Scientist: The target is a PepSY domain-containing protein from Roseivivax: MTRSALAALLAALCPVPASAQQDASRPETGRADIVRIMDVLAGIRCEIAPDDIEPTRSGYALHDVLCPDGRYEIVLDDSLQITDRRRQ

The starting antibody Fv is: VH: EVHLVESGGALVKPGGSLKLSCAASGFIFSITKLSWVRQTPDKRLEWVATIRQGEENTYYPDSVKGQFTISRDNAKNTLYLQMSSLKSEDTAMYYCSIREFGGKDYWGQGTSVTVSS VL: DVLMTQTPLSLPVSLGDQASISCKSSQSLLSSDGKRYLEWYLQKPGQSPKLLVYKVSTRASGVPDRFSGSGSGTDFTLKISRVEAEDLGTYYCFQRRLETRAFGGGTKLEIK

Co-folded model of the target and the binder:
Amino acid sequence: MTRSALAALLAALCPVPASAQQDASRPETGRADIVRIMDVLAGIRCEIAPDDIEPTRSGYALHDVLCPDGRYEIVLDDSLQITDRRRQ
Amino acid sequence: EVHLVESGGALVKPGGSLKLSCAASGFIFSITKLSWVRQTPDKRLEWVATIRQGEENTYYPDSVKGQFTISRDNAKNTLYLQMSSLKSEDTAMYYCSIREFGGKDYWGQGTSVTVSS
Amino acid sequence: DVLMTQTPLSLPVSLGDQASISCKSSQSLLSSDGKRYLEWYLQKPGQSPKLLVYKVSTRASGVPDRFSGSGSGTDFTLKISRVEAEDLGTYYCFQRRLETRAFGGGTKLEIK
Repeated sequence: MTRSALAALLAALCPVPASAQQDASRPETGRADIVRIMDVLAGIRCEIAPDDIEPTRSGYALHDVLCPDGRYEIVLDDSLQITDRRRQ
Repeated sequence: EVHLVESGGALVKPGGSLKLSCAASGFIFSITKLSWVRQTPDKRLEWVATIRQGEENTYYPDSVKGQFTISRDNAKNTLYLQMSSLKSEDTAMYYCSIREFGGKDYWGQGTSVTVSS
Repeated sequence: DVLMTQTPLSLPVSLGDQASISCKSSQSLLSSDGKRYLEWYLQKPGQSPKLLVYKVSTRASGVPDRFSGSGSGTDFTLKISRVEAEDLGTYYCFQRRLETRAFGGGTKLEIK
């Protein structure tokens, strides 16, 4: 048995993590994400409709957010943390 | 699959009242903005009411404010339009409509309201 | 209330022509955050209206790329680069900024 046969077996046994390399370009905003965003806003007594949620490269832009003291434009990062808040 | 089915359209006399319904399925009703839009015989489209998930958050154009009342029953997945003091200019096809995430737009087939003596 | 004025009211074309439809609002539709709330609908005979374009220039799902929207503030345009028979019908612009909603008067695209 040659050392090259063992190297070939080791290369064949290493799974290529090709599926992990698509994370940066996946703009998949599913219903679960929509509900989480709405729950974050409900926690601060604000309301948004699903069609006002805009995915961005770095998170979400939230439009026409109705809060007790007015209407807002809100920016979330990918962790659903508020990074900008602007009264309309 | 989203379904919106309007009902309750009728022939009514001027000054009368009518309540329209929109039965909904295929989406999460309780979190969705819901609207009524009418198309008059001359093919003009007119928005007549919108309700947010907070049921007190209702909006109307001046032309029907105080005359129409939009409401929702989340337990029955049903949207309503209460119309009163009906006039001939309220004659139209009445549609319910929604907008889902991603620009997905849905309209029912409409229910016909005719106001005539 | 915001008035939406469409021109022309009727647009006769030959198949394969470019078509252009104008919509003007009586007030700016640009919000303080730069957001644009102008949409276009197509209604074919015997059907309910269907969304073609939203946020001024974003095509709805399944809408061919021969449709393009543009404009800002008060002046908006829908263009069809090569008209096909399935494009015939009445086009409506629509504004949904904040609490106000209004349709334009419509533009009938028809074969001359």

Colleague: Every structure and outcome here is a computed prediction, with no laboratory measurement behind it.

Scientist: The first design combines H:I31L and H:R52S, with H: and L: marking the antibody's heavy and light chains, each numbered sequentially, and target residues unprefixed. H:I31 rests against M38 and P50. H:R52, in CDR-H2, forms salt bridges and backbone hydrogen bonds with E47 and D64, touches L66 and lies near the like-charged R71. What happens?

Colleague: It is a large predicted loss, with no reliable placement on the target. Serine cannot span the two acidic residues, a likely cause, though the changes are not separated.

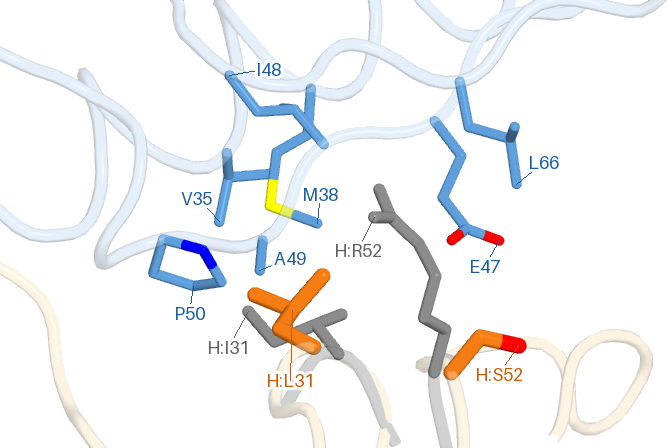
H:R52S and H:I31L on the earlier pose near M38, E47 and P50, with old side chains gray, new ones orange and target residues blue. Dashes in these pictures mark polar contacts in a single prediction; the text goes by what most predictions agree on, which may be fewer bonds.

Scientist: What about H:R52F alone, putting a ring where arginine meets E47, D64 and L66?

Colleague: It ranks far worse than the starting design, and the model cannot settle on a complex. Phenylalanine supplies neither charge nor side-chain hydrogen bonds, so bulk alone apparently does not serve this acidic site.

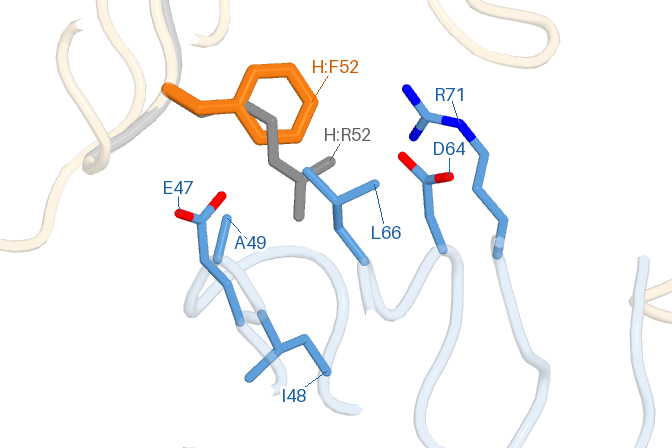
H:R52F laid onto the earlier pose, with E47, D64, L66 and R71.

Scientist: And H:R52T with H:N57G, whose asparagine only grazes E47 and L66?

Colleague: The predicted effect is strongly negative, again without a trustworthy pose. Threonine is short and neutral, and glycine may loosen the loop, but their shares are unknown.

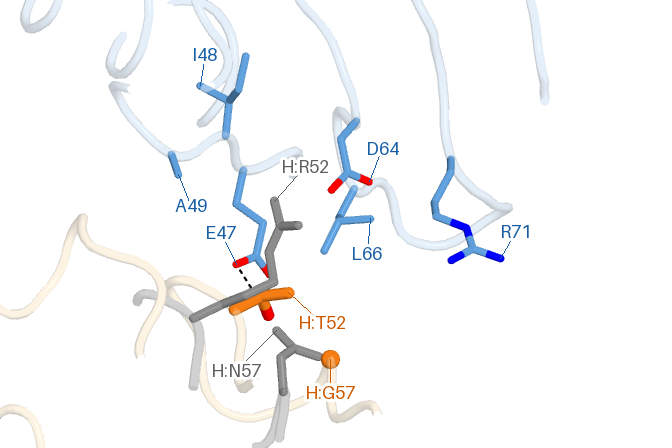
H:R52T and H:N57G with E47, D64, L66 and R71.

Scientist: Next come H:I31F and L:S32G. The isoleucine in CDR-H1 contacts M38 and P50, while the serine in CDR-L1 just brushes R86 and Q88.

Colleague: This design scores above the start and becomes the running best. H:F31 keeps both contacts and reaches V35, H:Q53 now meets A49, and L:G32 skims R86. The larger ring plausibly covers more of the hydrophobic helix surface, although glycine may contribute.

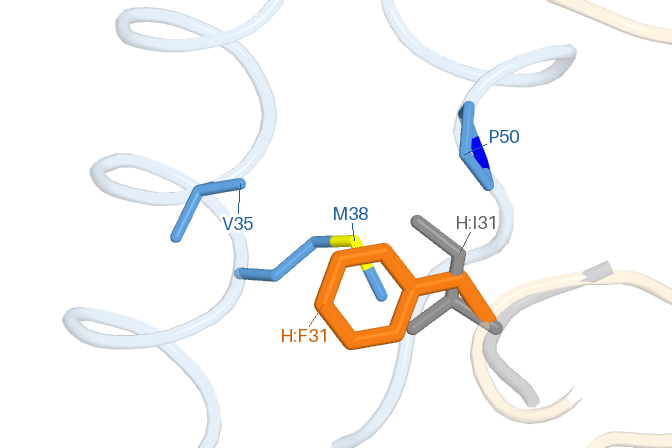
H:I31F with V35, M38 and P50.

Scientist: On that background, how do H:R52V and H:E100V fare? The arginine still bridges E47 and D64, and the glutamate in CDR-H3 makes only glancing contact with P50 and D51.

Colleague: They are predicted to diminish binding sharply, and no dependable pose emerges. Losing the arginine's salt bridges could be enough to explain it, which leaves the effect of H:V100 unclear.

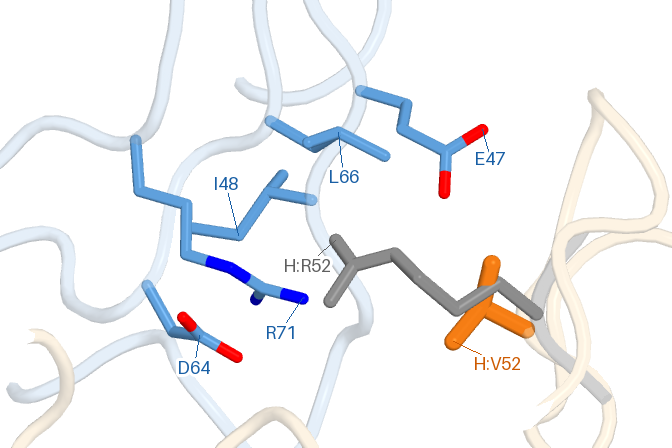
H:R52V laid onto the earlier pose, with E47, D64 and L66.

Scientist: Suppose the only change is H:E100N, at that position on the edge of P50 and D51.

Colleague: That ranks worse than the running best. Asparagine hardly reaches D51, and neighboring H:F101 loses T29, I53 and P55. The glutamate may help position the loop, so a residue with little direct contact can still matter.

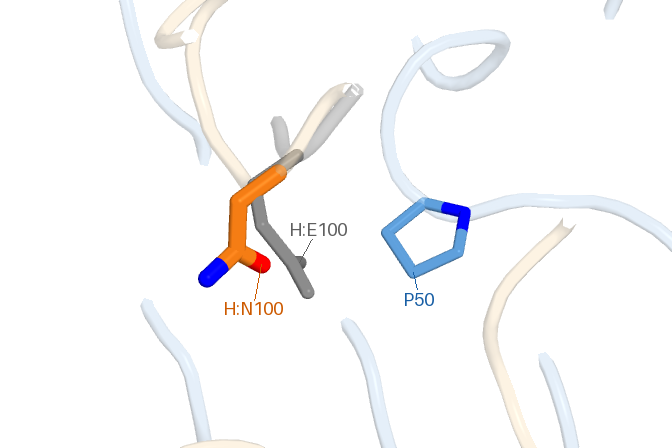
H:E100N with P50.

Scientist: What of H:R52H with L:R96Y? The first arginine pairs with E47 and D64, and the second, in CDR-L3, with D51.

Colleague: The pair scores far below the running best, and its placement is uncertain. Histidine is shorter and mostly neutral, and tyrosine is uncharged, so salt bridges probably disappear at both sites.

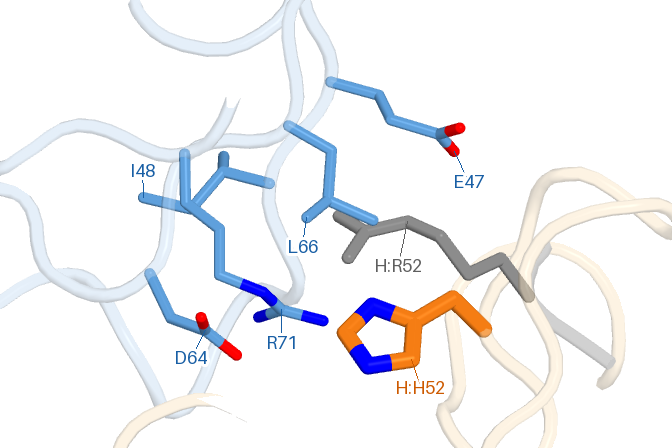
H:R52H with E47, D64, L66 and R71.

Scientist: Then there is H:F101L with L:G32P. The phenylalanine in CDR-H3 nestles among T29, I34, P50, I53 and P55, while the glycine is marginally in touch with R86.

Colleague: A large predicted loss follows, with no credible complex to inspect. Leucine may fill the hydrophobic patch less well, or proline may distort CDR-L1, or both.

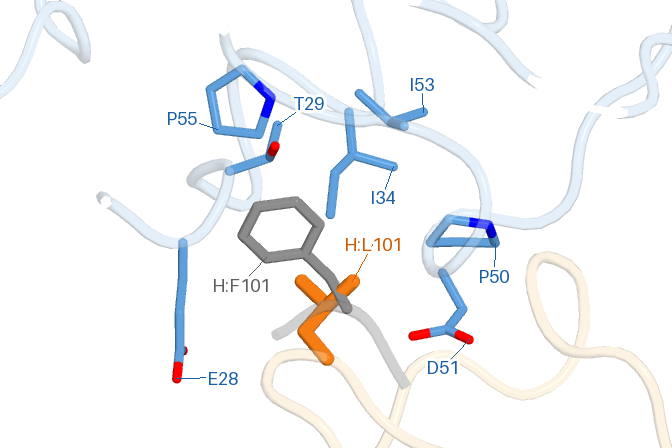
H:F101L with T29, I34, P50, I53 and P55.

Scientist: How does H:F101V do by itself, on that same patch?

Colleague: Its predicted effect is negative. Valine retains I34 and P50 but no longer reaches T29, I53 or P55. This suggests that the site needs a broad side chain as well as a hydrophobic one.

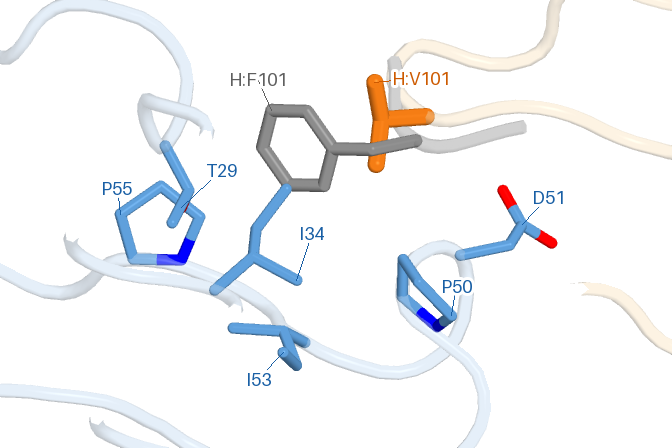
H:F101V with T29, I34, P50, I53 and P55.

Scientist: Now H:F31I restores the isoleucine, alongside L:L30R. The ring lies on V35, M38 and P50, and the leucine has no consistent target contact.

Colleague: This ranks worse, and the pose moves. H:I31 touches only P50, H:Q53 leaves A49, and L:D33 leaves E73, while L:R30 finds no lasting partner. That fits a benefit from the ring, but the added arginine prevents a clean comparison.

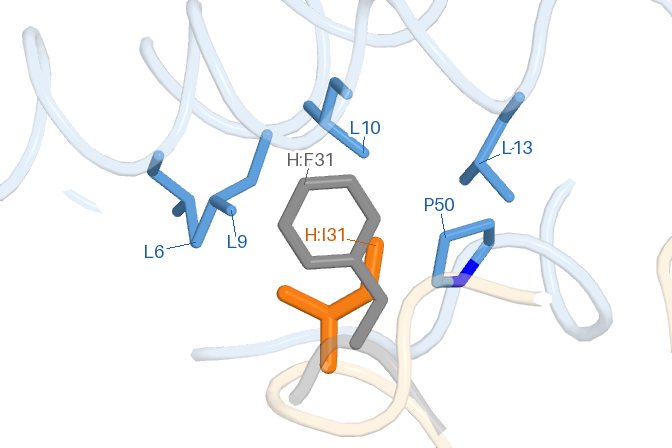
H:F31I, with the old binder laid onto the new pose, and target residues L6, L9, L10, L13 and P50.

Scientist: What about H:R52K with L:L98F? Lysine keeps the positive charge facing E47 and D64, and the leucine being replaced leans on Q88.

Colleague: The design is predicted to diminish binding greatly. In a shifted pose, H:K52 pairs with D64 alone, and L:F98 has no stable contact. H:Q53 loses its hydrogen bond to the I48 backbone, and H:F31 trades V35 for E47. Arginine's branched tip can probably hold both acids in a way lysine cannot, though the light-chain change may share responsibility.

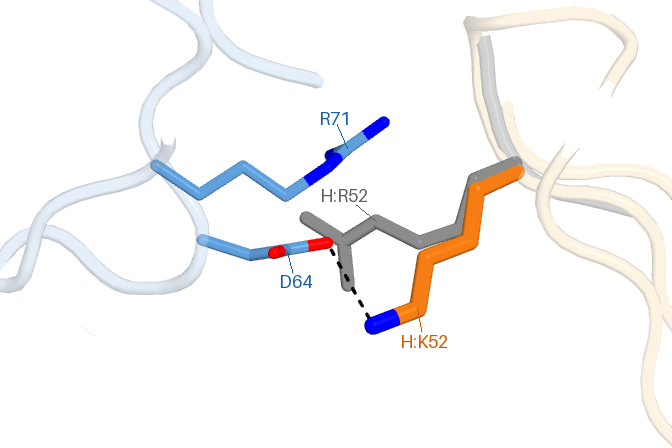
H:R52K, with the old binder laid onto the new pose, and D64 and R71.

Scientist: Consider L:L98E and L:E99D. The leucine contacts Q88, and the glutamate sits against R71 in a salt bridge.

Colleague: Together they score below the running best. L:E98 lies against R71, and L:D99 keeps the salt bridge but comes near the like-charged D64. H:N57 gains a hydrogen bond to E47, while H:R52 loses its bond to the D64 backbone and H:Q53 slips off E47 and A49. Extra negative charge near D64 may unsettle CDR-H2.

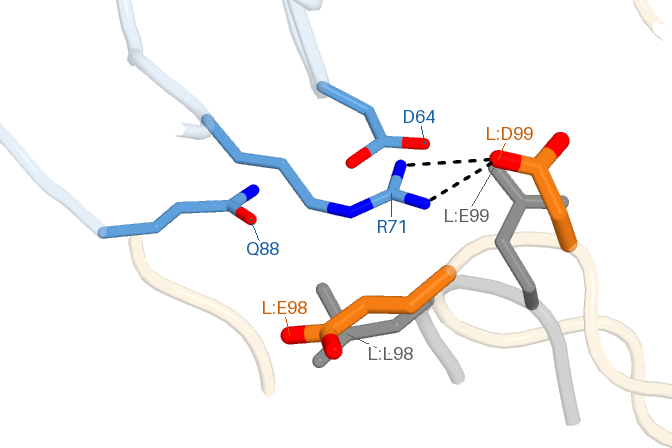
L:L98E and L:E99D with D64, R71 and Q88.

Scientist: And H:T32Y, where the threonine in CDR-H1 has no regular contact with the target?

Colleague: It is predicted to boost binding and becomes the running best. Tyrosine reaches P50, and H:E100 forms a salt bridge with R31, although H:I28 leaves that residue. Aromatic rings pack well against proline, so the change probably fills unused space.

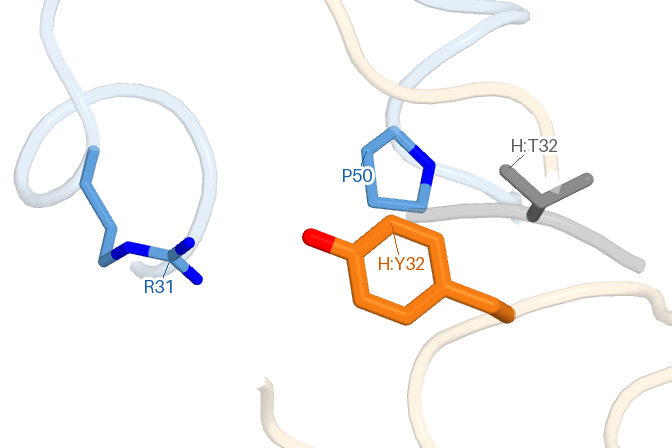
H:T32Y with R31 and P50.

Scientist: From there, what do L:R97A and L:E99D do? The arginine has no persistent target partner, and the glutamate pairs with R71.

Colleague: They give a predicted gain, and both are carried into the running best. L:D99 keeps the salt bridge, and L:A97 stays clear of the target. H:F101 picks up G30, while H:Y59 loses its hydrogen bond to R71. These contacts do not clearly explain the gain. L:E99D also appears in the lower-ranked design with L:L98E, so aspartate cannot be credited on its own.

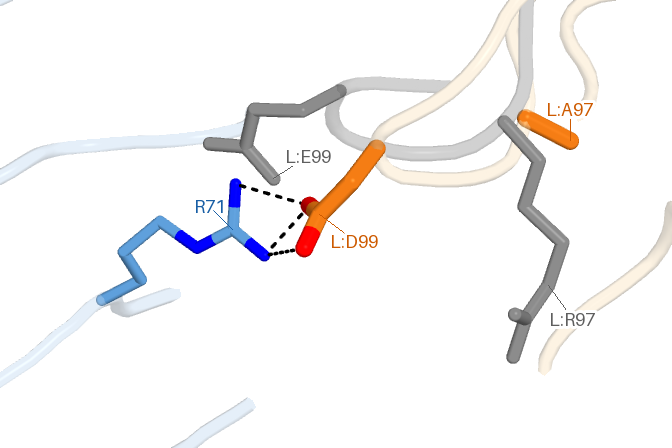
L:E99D and L:R97A with R71.

Scientist: Next door, L:R96N replaces the arginine that forms a salt bridge with D51. How does it compare?

Colleague: It ranks worse. Asparagine makes no sustained target contact, and H:F101 loses G30. A short, neutral side chain presumably cannot stand in for a long, positive one opposite D51.

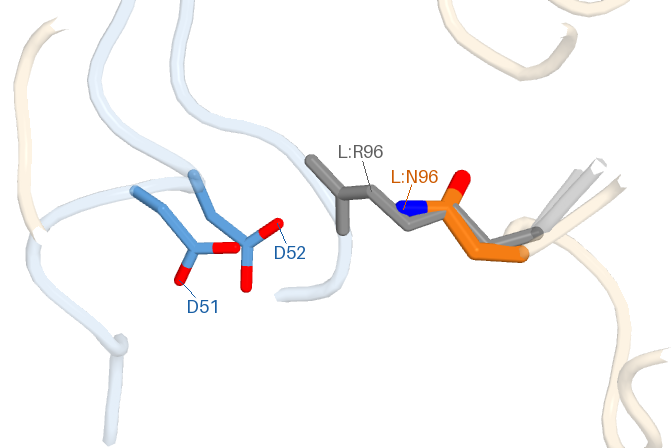
L:R96N with D51 and D52.

Scientist: What about H:K33N? This CDR-H1 lysine lies along A49 and forms salt bridges with D52 and D64.

Colleague: The predicted loss is large. Asparagine only skims A49, and both salt bridges vanish. H:R52 also loses its backbone hydrogen bonds to E47 and D64, and H:Q53 leaves A49, though H:Y59 regains R71. The lysine seems to satisfy the acidic cluster while holding its neighbors in register.

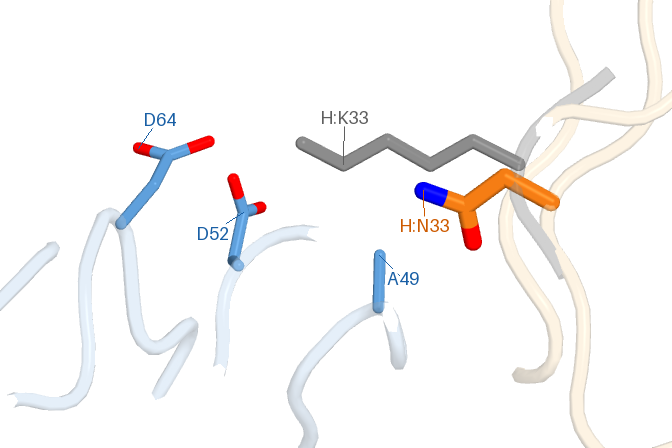
H:K33N with A49, D52 and D64.

Scientist: And H:Q53W? The glutamine in CDR-H2 rests on E47 and A49 and hydrogen-bonds to the I48 backbone.

Colleague: It scores far below the running best. Tryptophan contacts M38 and E47, hydrogen-bonding to the latter, but gives up A49 and the I48 bond. H:F101 loses G30, and H:Y59 regains R71. The new contacts apparently cannot replace glutamine's close fit against the backbone.

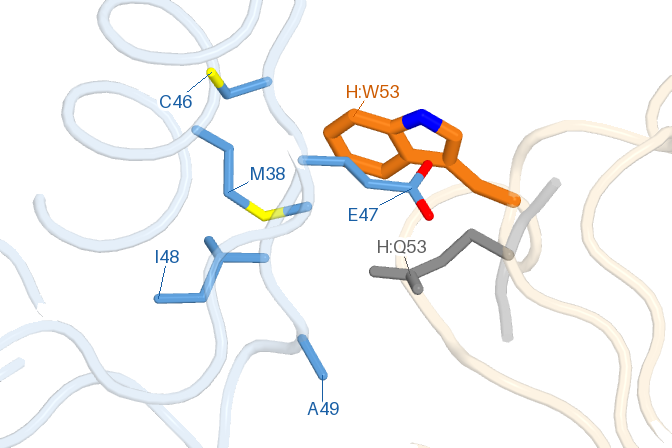
H:Q53W with M38, E47, I48 and A49.

Scientist: Which design is best overall?

Colleague: The one carrying H:I31F, H:T32Y, L:S32G, L:R97A and L:E99D. It ranks far better than the start and has a confidently predicted interface, though whether it really binds is unknown. Its sequence is: VH: EVHLVESGGALVKPGGSLKLSCAASGFIFSFYKLSWVRQTPDKRLEWVATIRQGEENTYYPDSVKGQFTISRDNAKNTLYLQMSSLKSEDTAMYYCSIREFGGKDYWGQGTSVTVSS VL: DVLMTQTPLSLPVSLGDQASISCKSSQSLLSGDGKRYLEWYLQKPGQSPKLLVYKVSTRASGVPDRFSGSGSGTDFTLKISRVEAEDLGTYYCFQRALDTRAFGGGTKLEIK

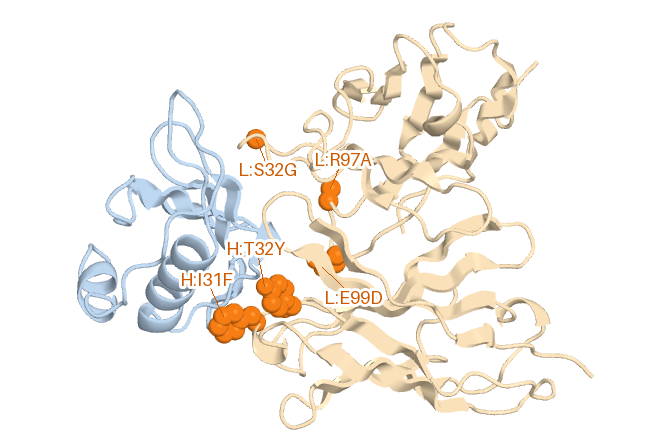
The whole final complex, with the target pale blue, the binder pale orange and side chains that differ from the start as orange spheres.

Scientist: So what does this target want from a binder?

Colleague: The predictions favor positive side chains facing its acidic residues: H:R52 at E47 and D64, H:K33 at D52 and D64, and L:R96 at D51. Every design replacing H:R52 ranks far worse, even the one with lysine. Beside it, they favor a slender, polar H:Q53 that can bond to the I48 backbone.

They also favor aromatic rings on the hydrophobic surface, with H:F101 over I34 and P50, H:F31 on M38, and H:Y32 against P50, where it also hydrogen-bonds to R31 in the final model. Acidic H:E100 and L:D99 complement R31 and R71. They argue against neutralizing those three positive residues, shrinking H:F101, swapping H:E100 for asparagine or putting tryptophan at H:53, and, less certainly, against adding negative charge near D64.